Side-chain swaps in a nanobody modelled against Acinetobacter pyocin activator protein PrtN

Target, PrtN: MKDAKLNIADFLFMQFRTATPTLENVCAVYYPHLCKAKQLEKARKMEFPFICFRIDNSQKSHYLVDLLDLAFVLDNSYKKHYEDFKKINPLIPKSGFLA

Starting nanobody: QVQLQESGGGLVQPGGSLRLSCAASGFTVSNYKMSWVRQAPGEGREWVSSIIPVRGRTYYDDSVKGRFTIARDNVKNTLYLLMDSLKSDDTAVYYCTTIYFDLEEGEDTRVWGQGTQVTVSS

In silico complex, binder last:
Amino acid sequence: MKDAKLNIADFLFMQFRTATPTLENVCAVYYPHLCKAKQLEKARKMEFPFICFRIDNSQKSHYLVDLLDLAFVLDNSYKKHYEDFKKINPLIPKSGFLA
Amino acid sequence: QVQLQESGGGLVQPGGSLRLSCAASGFTVSNYKMSWVRQAPGEGREWVSSIIPVRGRTYYDDSVKGRFTIARDNVKNTLYLLMDSLKSDDTAVYYCTTIYFDLEEGEDTRVWGQGTQVTVSS
Repeated sequence: MKDAKLNIADFLFMQFRTATPTLENVCAVYYPHLCKAKQLEKARKMEFPFICFRIDNSQKSHYLVDLLDLAFVLDNSYKKHYEDFKKINPLIPKSGFLA
Repeated sequence: QVQLQESGGGLVQPGGSLRLSCAASGFTVSNYKMSWVRQAPGEGREWVSSIIPVRGRTYYDDSVKGRFTIARDNVKNTLYLLMDSLKSDDTAVYYCTTIYFDLEEGEDTRVWGQGTQVTVSS
């Protein structure tokens, strides 16, 4: 079972209980330093690594995030972190401890 | 290291066309949201277009819809912006950019290219 893959999308679904969490809920977990005004500004400017969308065109509608898009963003962040760690610490065992 | 390098800018007449290229190294373009952003003289940055990872859905600012096309070539690891029906308002430095989430730091890292100048004048 060492090679059993953690499905990040399934983990996120258990965490957020929806396929389209609100941006506010996503940021509470992954961007806890951003106040709501900054979250909205960043979303409007297309400055998140994922797309934020609203169900309708109302400016009062919450921004939503596609859970699969978020899962992909987090998966890539994990892979990049591991590769950066290997470059800095070349003596780290080649085992899949972090991968 | 992650690097982005734009090319393909130049001087064109109104109604003309250009194709911008953005060569990426150190990462795979299809795995990230890739964007074009432009900056006209004396103005702030303006988002132009994005393409999302894997599925490749594209998004455009209203000012360029129907005239610009964002695309990527995963074999060449290159992002493109195909610009048609150019107007003087399109004059700007065009930047290729990406943002990725740094899981360890809990924050985003942004990477910019150096930009390529597009000038539309009669």

The site on PrtN combined helical residues, including Y30, K42 and much of the stretch from D69 to H81, with loop residues Y31, P32 and M46 to I51. The binder met it with all three complementarity-determining regions (CDRs) and framework residue W47. Numbering is sequential along each chain and follows no antibody scheme. All structures and outcomes were computed predictions, not assay measurements. Each variant was made from the running best and compared with it.

The CDR3 swap G106L ranked better than the start and was carried forward. Glycine had only grazed target Y30, whereas leucine lay against target P32, probably supplying useful nonpolar contact where there had been no side chain. Nearby, binder F101 gained contact with target V73, and binder L103 lost its backbone hydrogen bond to target S77.

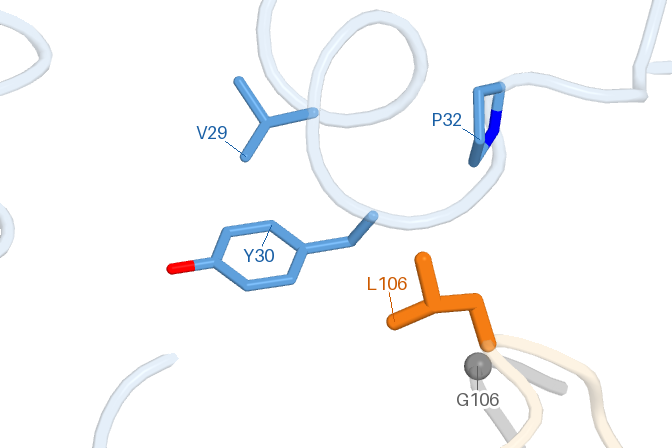
G106L beside target V29, Y30 and P32, with the old residue in gray, the new in orange and the target's in blue. Here and below, any dashes link polar atoms that lie close in one sampled model; the discussion ignores those that don't recur across predictions.

With Y59F in CDR2 and F101Q in CDR3, predicted affinity fell sharply. Binder Y59 had rested on target I51, and F101 had sat among target Y30, Y31, V73 and L74. The variant could not be placed reliably. Putting a polar amide in that hydrophobic cluster seemed more disruptive than removing a hydroxyl, but the pair did not separate the two effects.

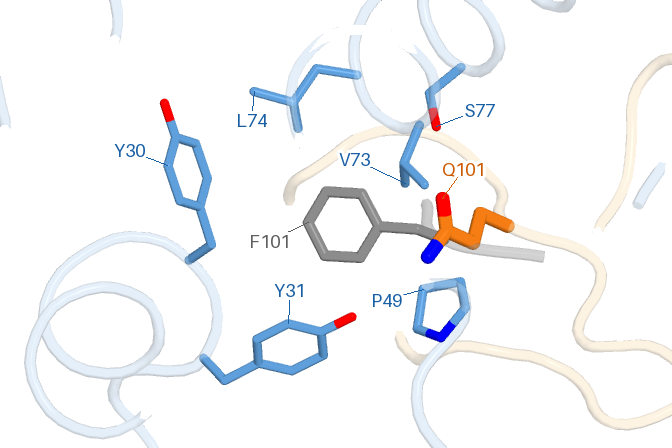
F101Q laid onto the earlier design's pose, among target Y30, Y31, V73 and L74.

The CDR1 pair N31A and K33W ranked worse. Alanine kept the hydrogen bond to target N76, which needed only the binder's backbone. Tryptophan spread over target M46, P49, F50 and I51 but gave up the lysine's hydrogen bonds to the backbone of target M46 and F48. The salt bridge from binder R110 to target E47 also disappeared, so the wider packing apparently did not repay the polar losses.

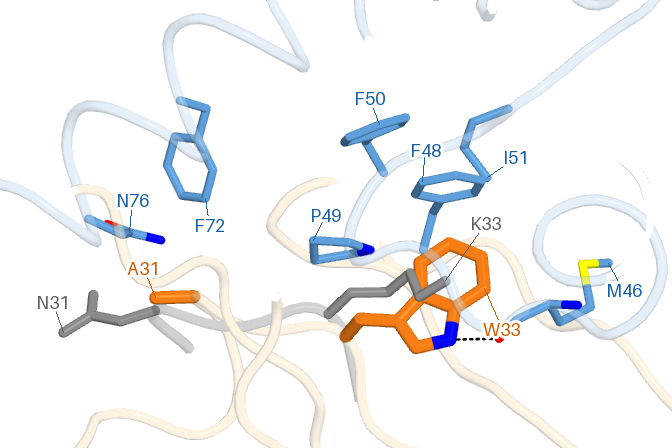
K33W and N31A with target M46, F48, P49, I51 and N76.

Combining I99W and D102N in CDR3 lowered predicted affinity greatly. Binder I99 had fitted against target E47, F48 and P49, while D102 had no consistent partner. One swap added bulk and the other removed a charge, but without a dependable model of the complex, the contacts did not explain the fall.

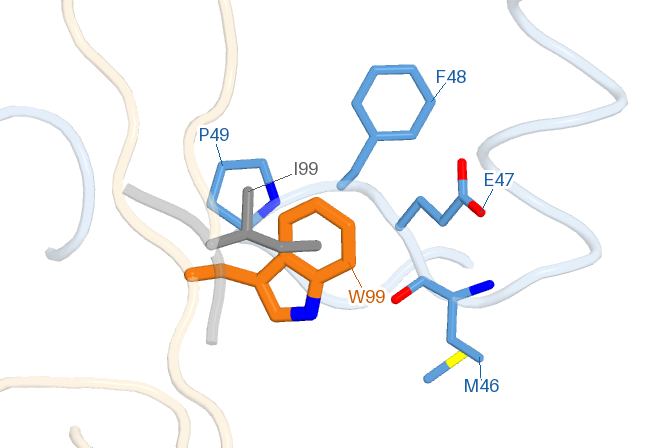
I99W beside target M46, E47, F48 and P49.

A variant carrying N31L and K33S ranked below the running best. Binder position 31 again held its backbone bond to target N76. Serine hydrogen-bonded to the backbone of target P49 instead of M46 and F48, presumably lacking the lysine's reach. Binder R57 gained salt bridges to target D66 and D69, while R110 lost its bridge to target E47.

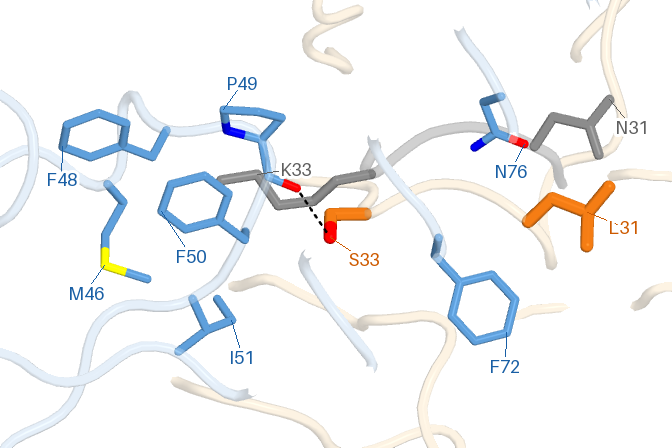
K33S and N31L with target M46, F48, P49 and N76.

When D102S was paired with D108L in CDR3, the design ranked far worse. Binder D108 had formed a salt bridge with target K42 and a hydrogen bond with target Y31, neither of which a leucine side chain can make. Since binder D102 had no stable contact, D108L was the more obvious suspect, though it was not isolated and no reliable arrangement emerged.

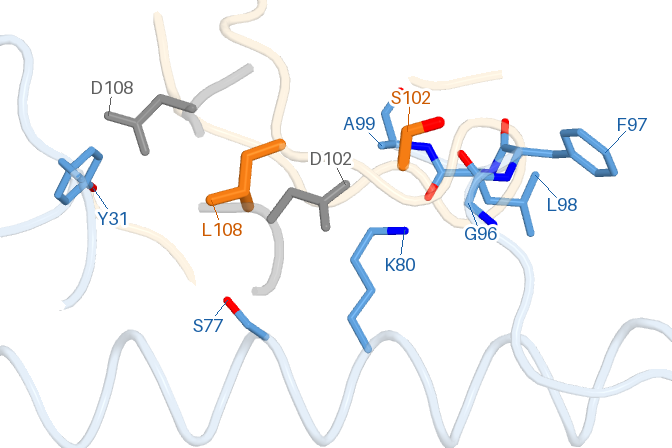
D108L and D102S laid onto the earlier design's pose, near target Y31, S77 and K80.

F101Q alone caused a large fall in predicted affinity. The binder's placement became uncertain, showing that this swap could do the damage without Y59F. Glutamine is costly to bury without hydrogen-bond partners, and it probably could not replace a phenyl ring between the target's tyrosines and aliphatic side chains.

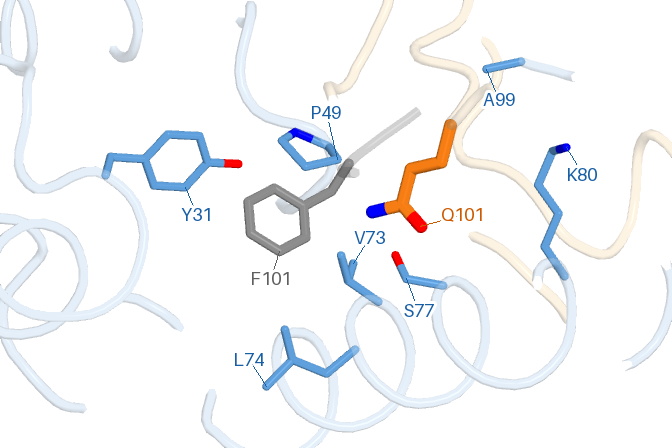
F101Q laid onto the earlier design's pose, with target Y31, V73, L74 and S77.

The CDR3 swaps Y100M and L103I raised predicted affinity, and both joined the running best. Methionine gave up the tyrosine's contact with target K80. Where leucine had only brushed target L74 and S77, isoleucine settled against Y30, S77 and Y78 and restored the backbone bond to S77. Binder D102 also gained a hydrogen bond to target H81, and binder L106 reached target Y30. Closer seating of the loop may explain the gain, which could not be assigned to either swap.

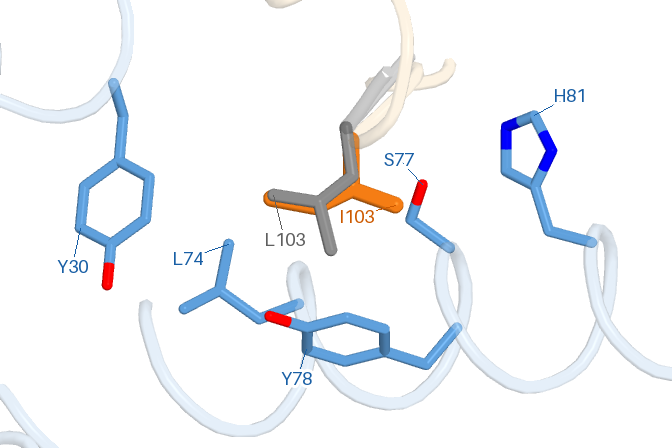
L103I among target Y30, L74, S77 and Y78.

Introducing P53E in CDR2 with F101I gave a much worse ranking. Glutamate still touched target F72, but brought a charge to that aromatic surface. Isoleucine kept contact with target Y31, V73 and L74 but missed Y30, suggesting that hydrophobicity without the ring's reach was insufficient. Links from binder R55 to target D69 and binder D102 to target H81 were also lost, and either swap could have contributed.

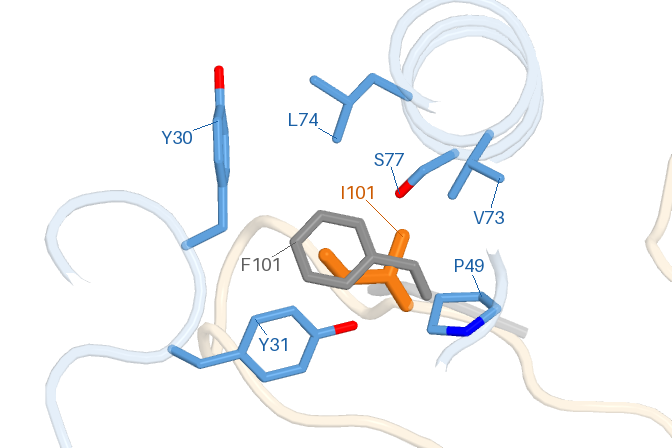
F101I among target Y30, Y31, V73 and L74.

On its own, I99W left the ranking about level and was not kept. Tryptophan touched target E47 but no longer F48 or P49, and binder R110 lost its salt bridge to E47, so those contacts appeared dispensable here. This pointed to D102N, or the combination, as the cause of the earlier fall, although the running best had changed in between.

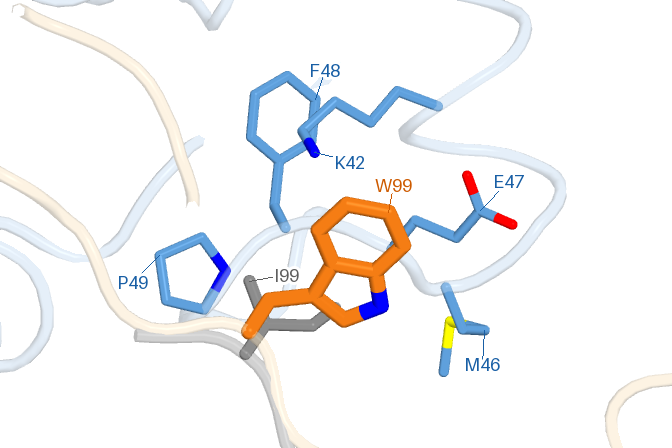
I99W with target K42, E47, F48 and P49.

For K33Y together with F101H, predicted affinity dropped steeply. No trustworthy complex was obtained, leaving only the old contacts to interpret. Tyrosine removed the amine that had bonded to the backbone of target M46 and F48, while histidine offered a smaller, more polar ring to the target's hydrophobic cluster. Either change might have unsettled the interface.

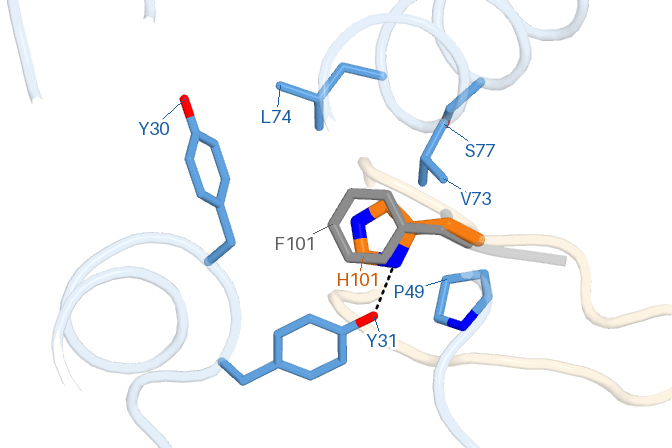
F101H among target Y30, Y31, V73 and L74.

The neighbouring CDR3 swaps I103P and E104L ranked better and were both retained. Proline stayed against target S77 and Y78, though it lost target Y30 and the backbone bond to S77. Leucine lay on target H81 without the glutamate's hydrogen bond. Binder F101 exchanged its own backbone bond to S77 for packing and lost touch with target V73. These mostly lost contacts did not explain the gain, although proline may have stiffened the loop in a suitable shape.

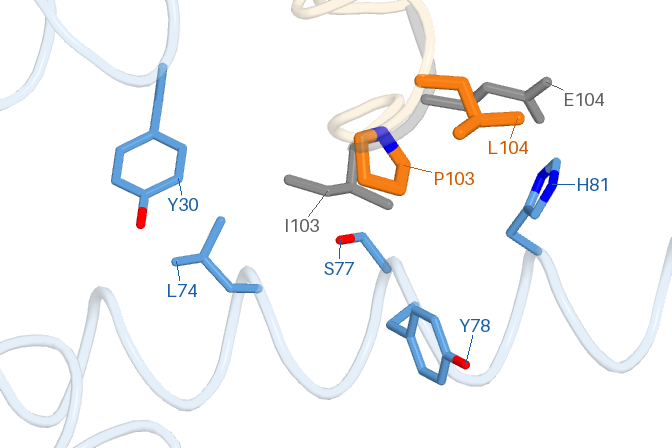
I103P and E104L with target Y30, S77, Y78 and H81.

Swapping in L106R and D108P placed the design far below the running best. The pair removed the leucine resting on target P32 and the carboxylate that engaged target Y31 and K42. The new binding geometry was unresolved, but added positive charge near K42 or a backbone constrained by proline could have compounded those losses.

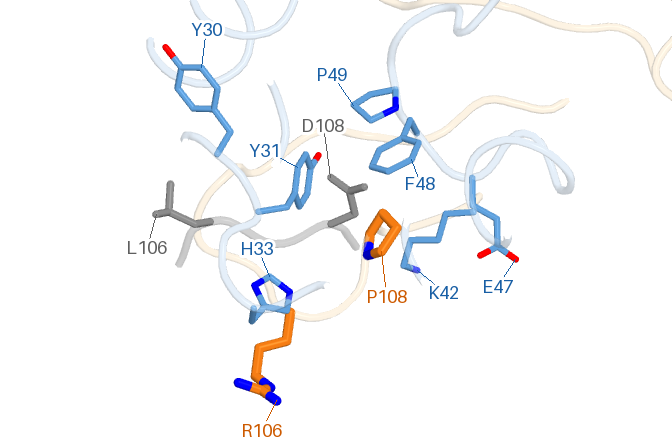
D108P and L106R near target Y30, Y31, K42 and P49.

With N31Y and K33T in CDR1, the variant ranked far worse. Tyrosine preserved the asparagine's contacts with target F72 and N76. Threonine, like serine before it, bonded to the backbone of target P49 instead of M46 and F48, and it also lost the lysine's packing against target P49 and I51. Loss of the lysine was the likelier cause, although a cost from the bulky tyrosine could not be excluded.

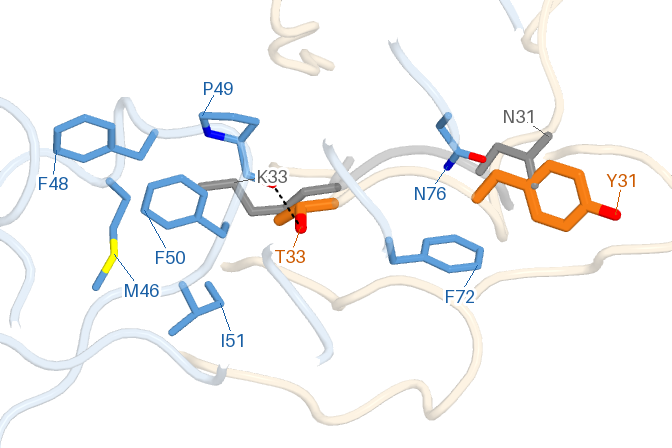
K33T and N31Y with target M46, F48, P49, F72 and N76.

P103L combined with D108M brought a large drop in predicted affinity. Leucine regained target Y30 and the backbone bond to S77 but left Y78. Methionine lay against target Y31, K42, F48 and P49 without the aspartate's hydrogen bond or salt bridge. Nonpolar contact thus seemed a poor substitute for charge pairing, though removing the proline may also have mattered.

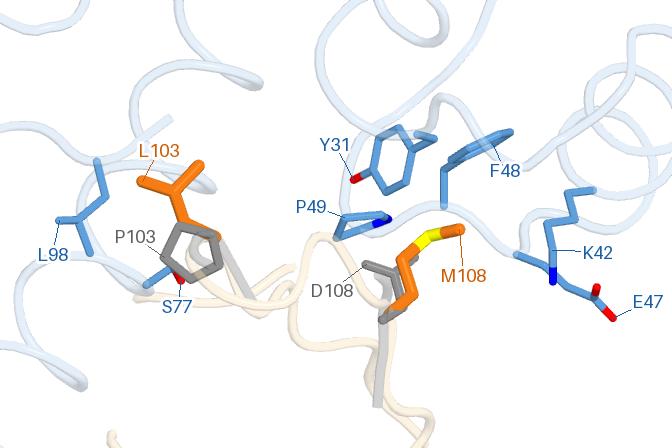
D108M and P103L with target Y31, K42, F48, P49 and S77.

After the single swap I99V, predicted affinity was essentially unchanged, and the running best kept isoleucine. Valine, one carbon smaller, reached the same target residues, E47, F48 and P49. Together with the tryptophan result, this suggested that the position tolerated a range of sizes.

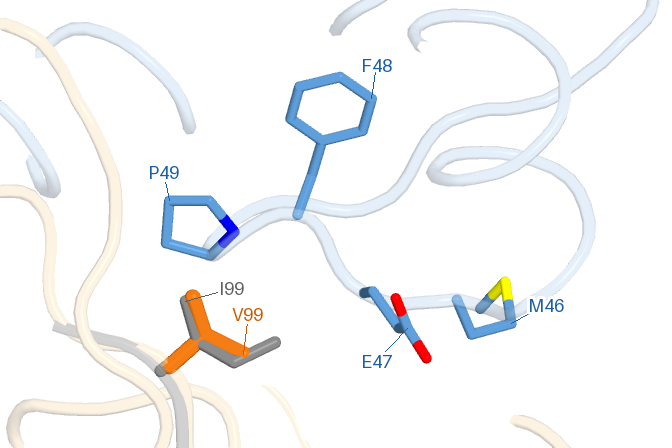
I99V beside target M46, E47, F48 and P49.

The best design overall carried Y100M, L103P, E104L and G106L, all in CDR3. It ranked far better than the start, and its interface was predicted with confidence.

Final nanobody: QVQLQESGGGLVQPGGSLRLSCAASGFTVSNYKMSWVRQAPGEGREWVSSIIPVRGRTYYDDSVKGRFTIARDNVKNTLYLLMDSLKSDDTAVYYCTTIMFDPLELEDTRVWGQGTQVTVSS

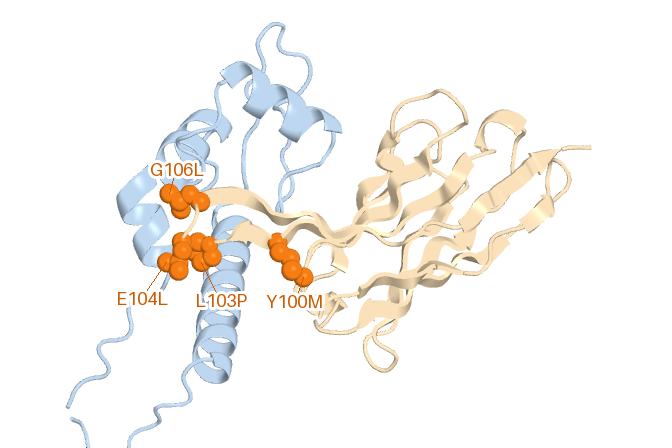
The whole final complex, with the target in pale blue, the binder in pale orange and side chains that differ from the start as orange spheres.

Taken together, the predictions favored a binder with phenylalanine at 101, set against target Y30, Y31 and L74. They also favored lysine at binder position 33, reaching the backbone of target M46 and F48, and aspartate at 108, pairing with target K42 and Y31. Every variant that replaced one of these ranked worse, although only F101 was tested alone. The binder's CDR2 supplied further packing on target I51 and F72.

Around that core, the preferred CDR3 had nonpolar residues: proline at 103 against target S77 and Y78, leucine at 104 on target H81, and leucine at 106 on target P32, the only gain traced to a single swap. Binder position 99 accepted smaller or larger hydrophobic side chains, and 100 did not need tyrosine. The predictions argued against a polar side chain at binder position 101, short or aromatic replacements for K33, and trading the charge of D108 for hydrophobic packing.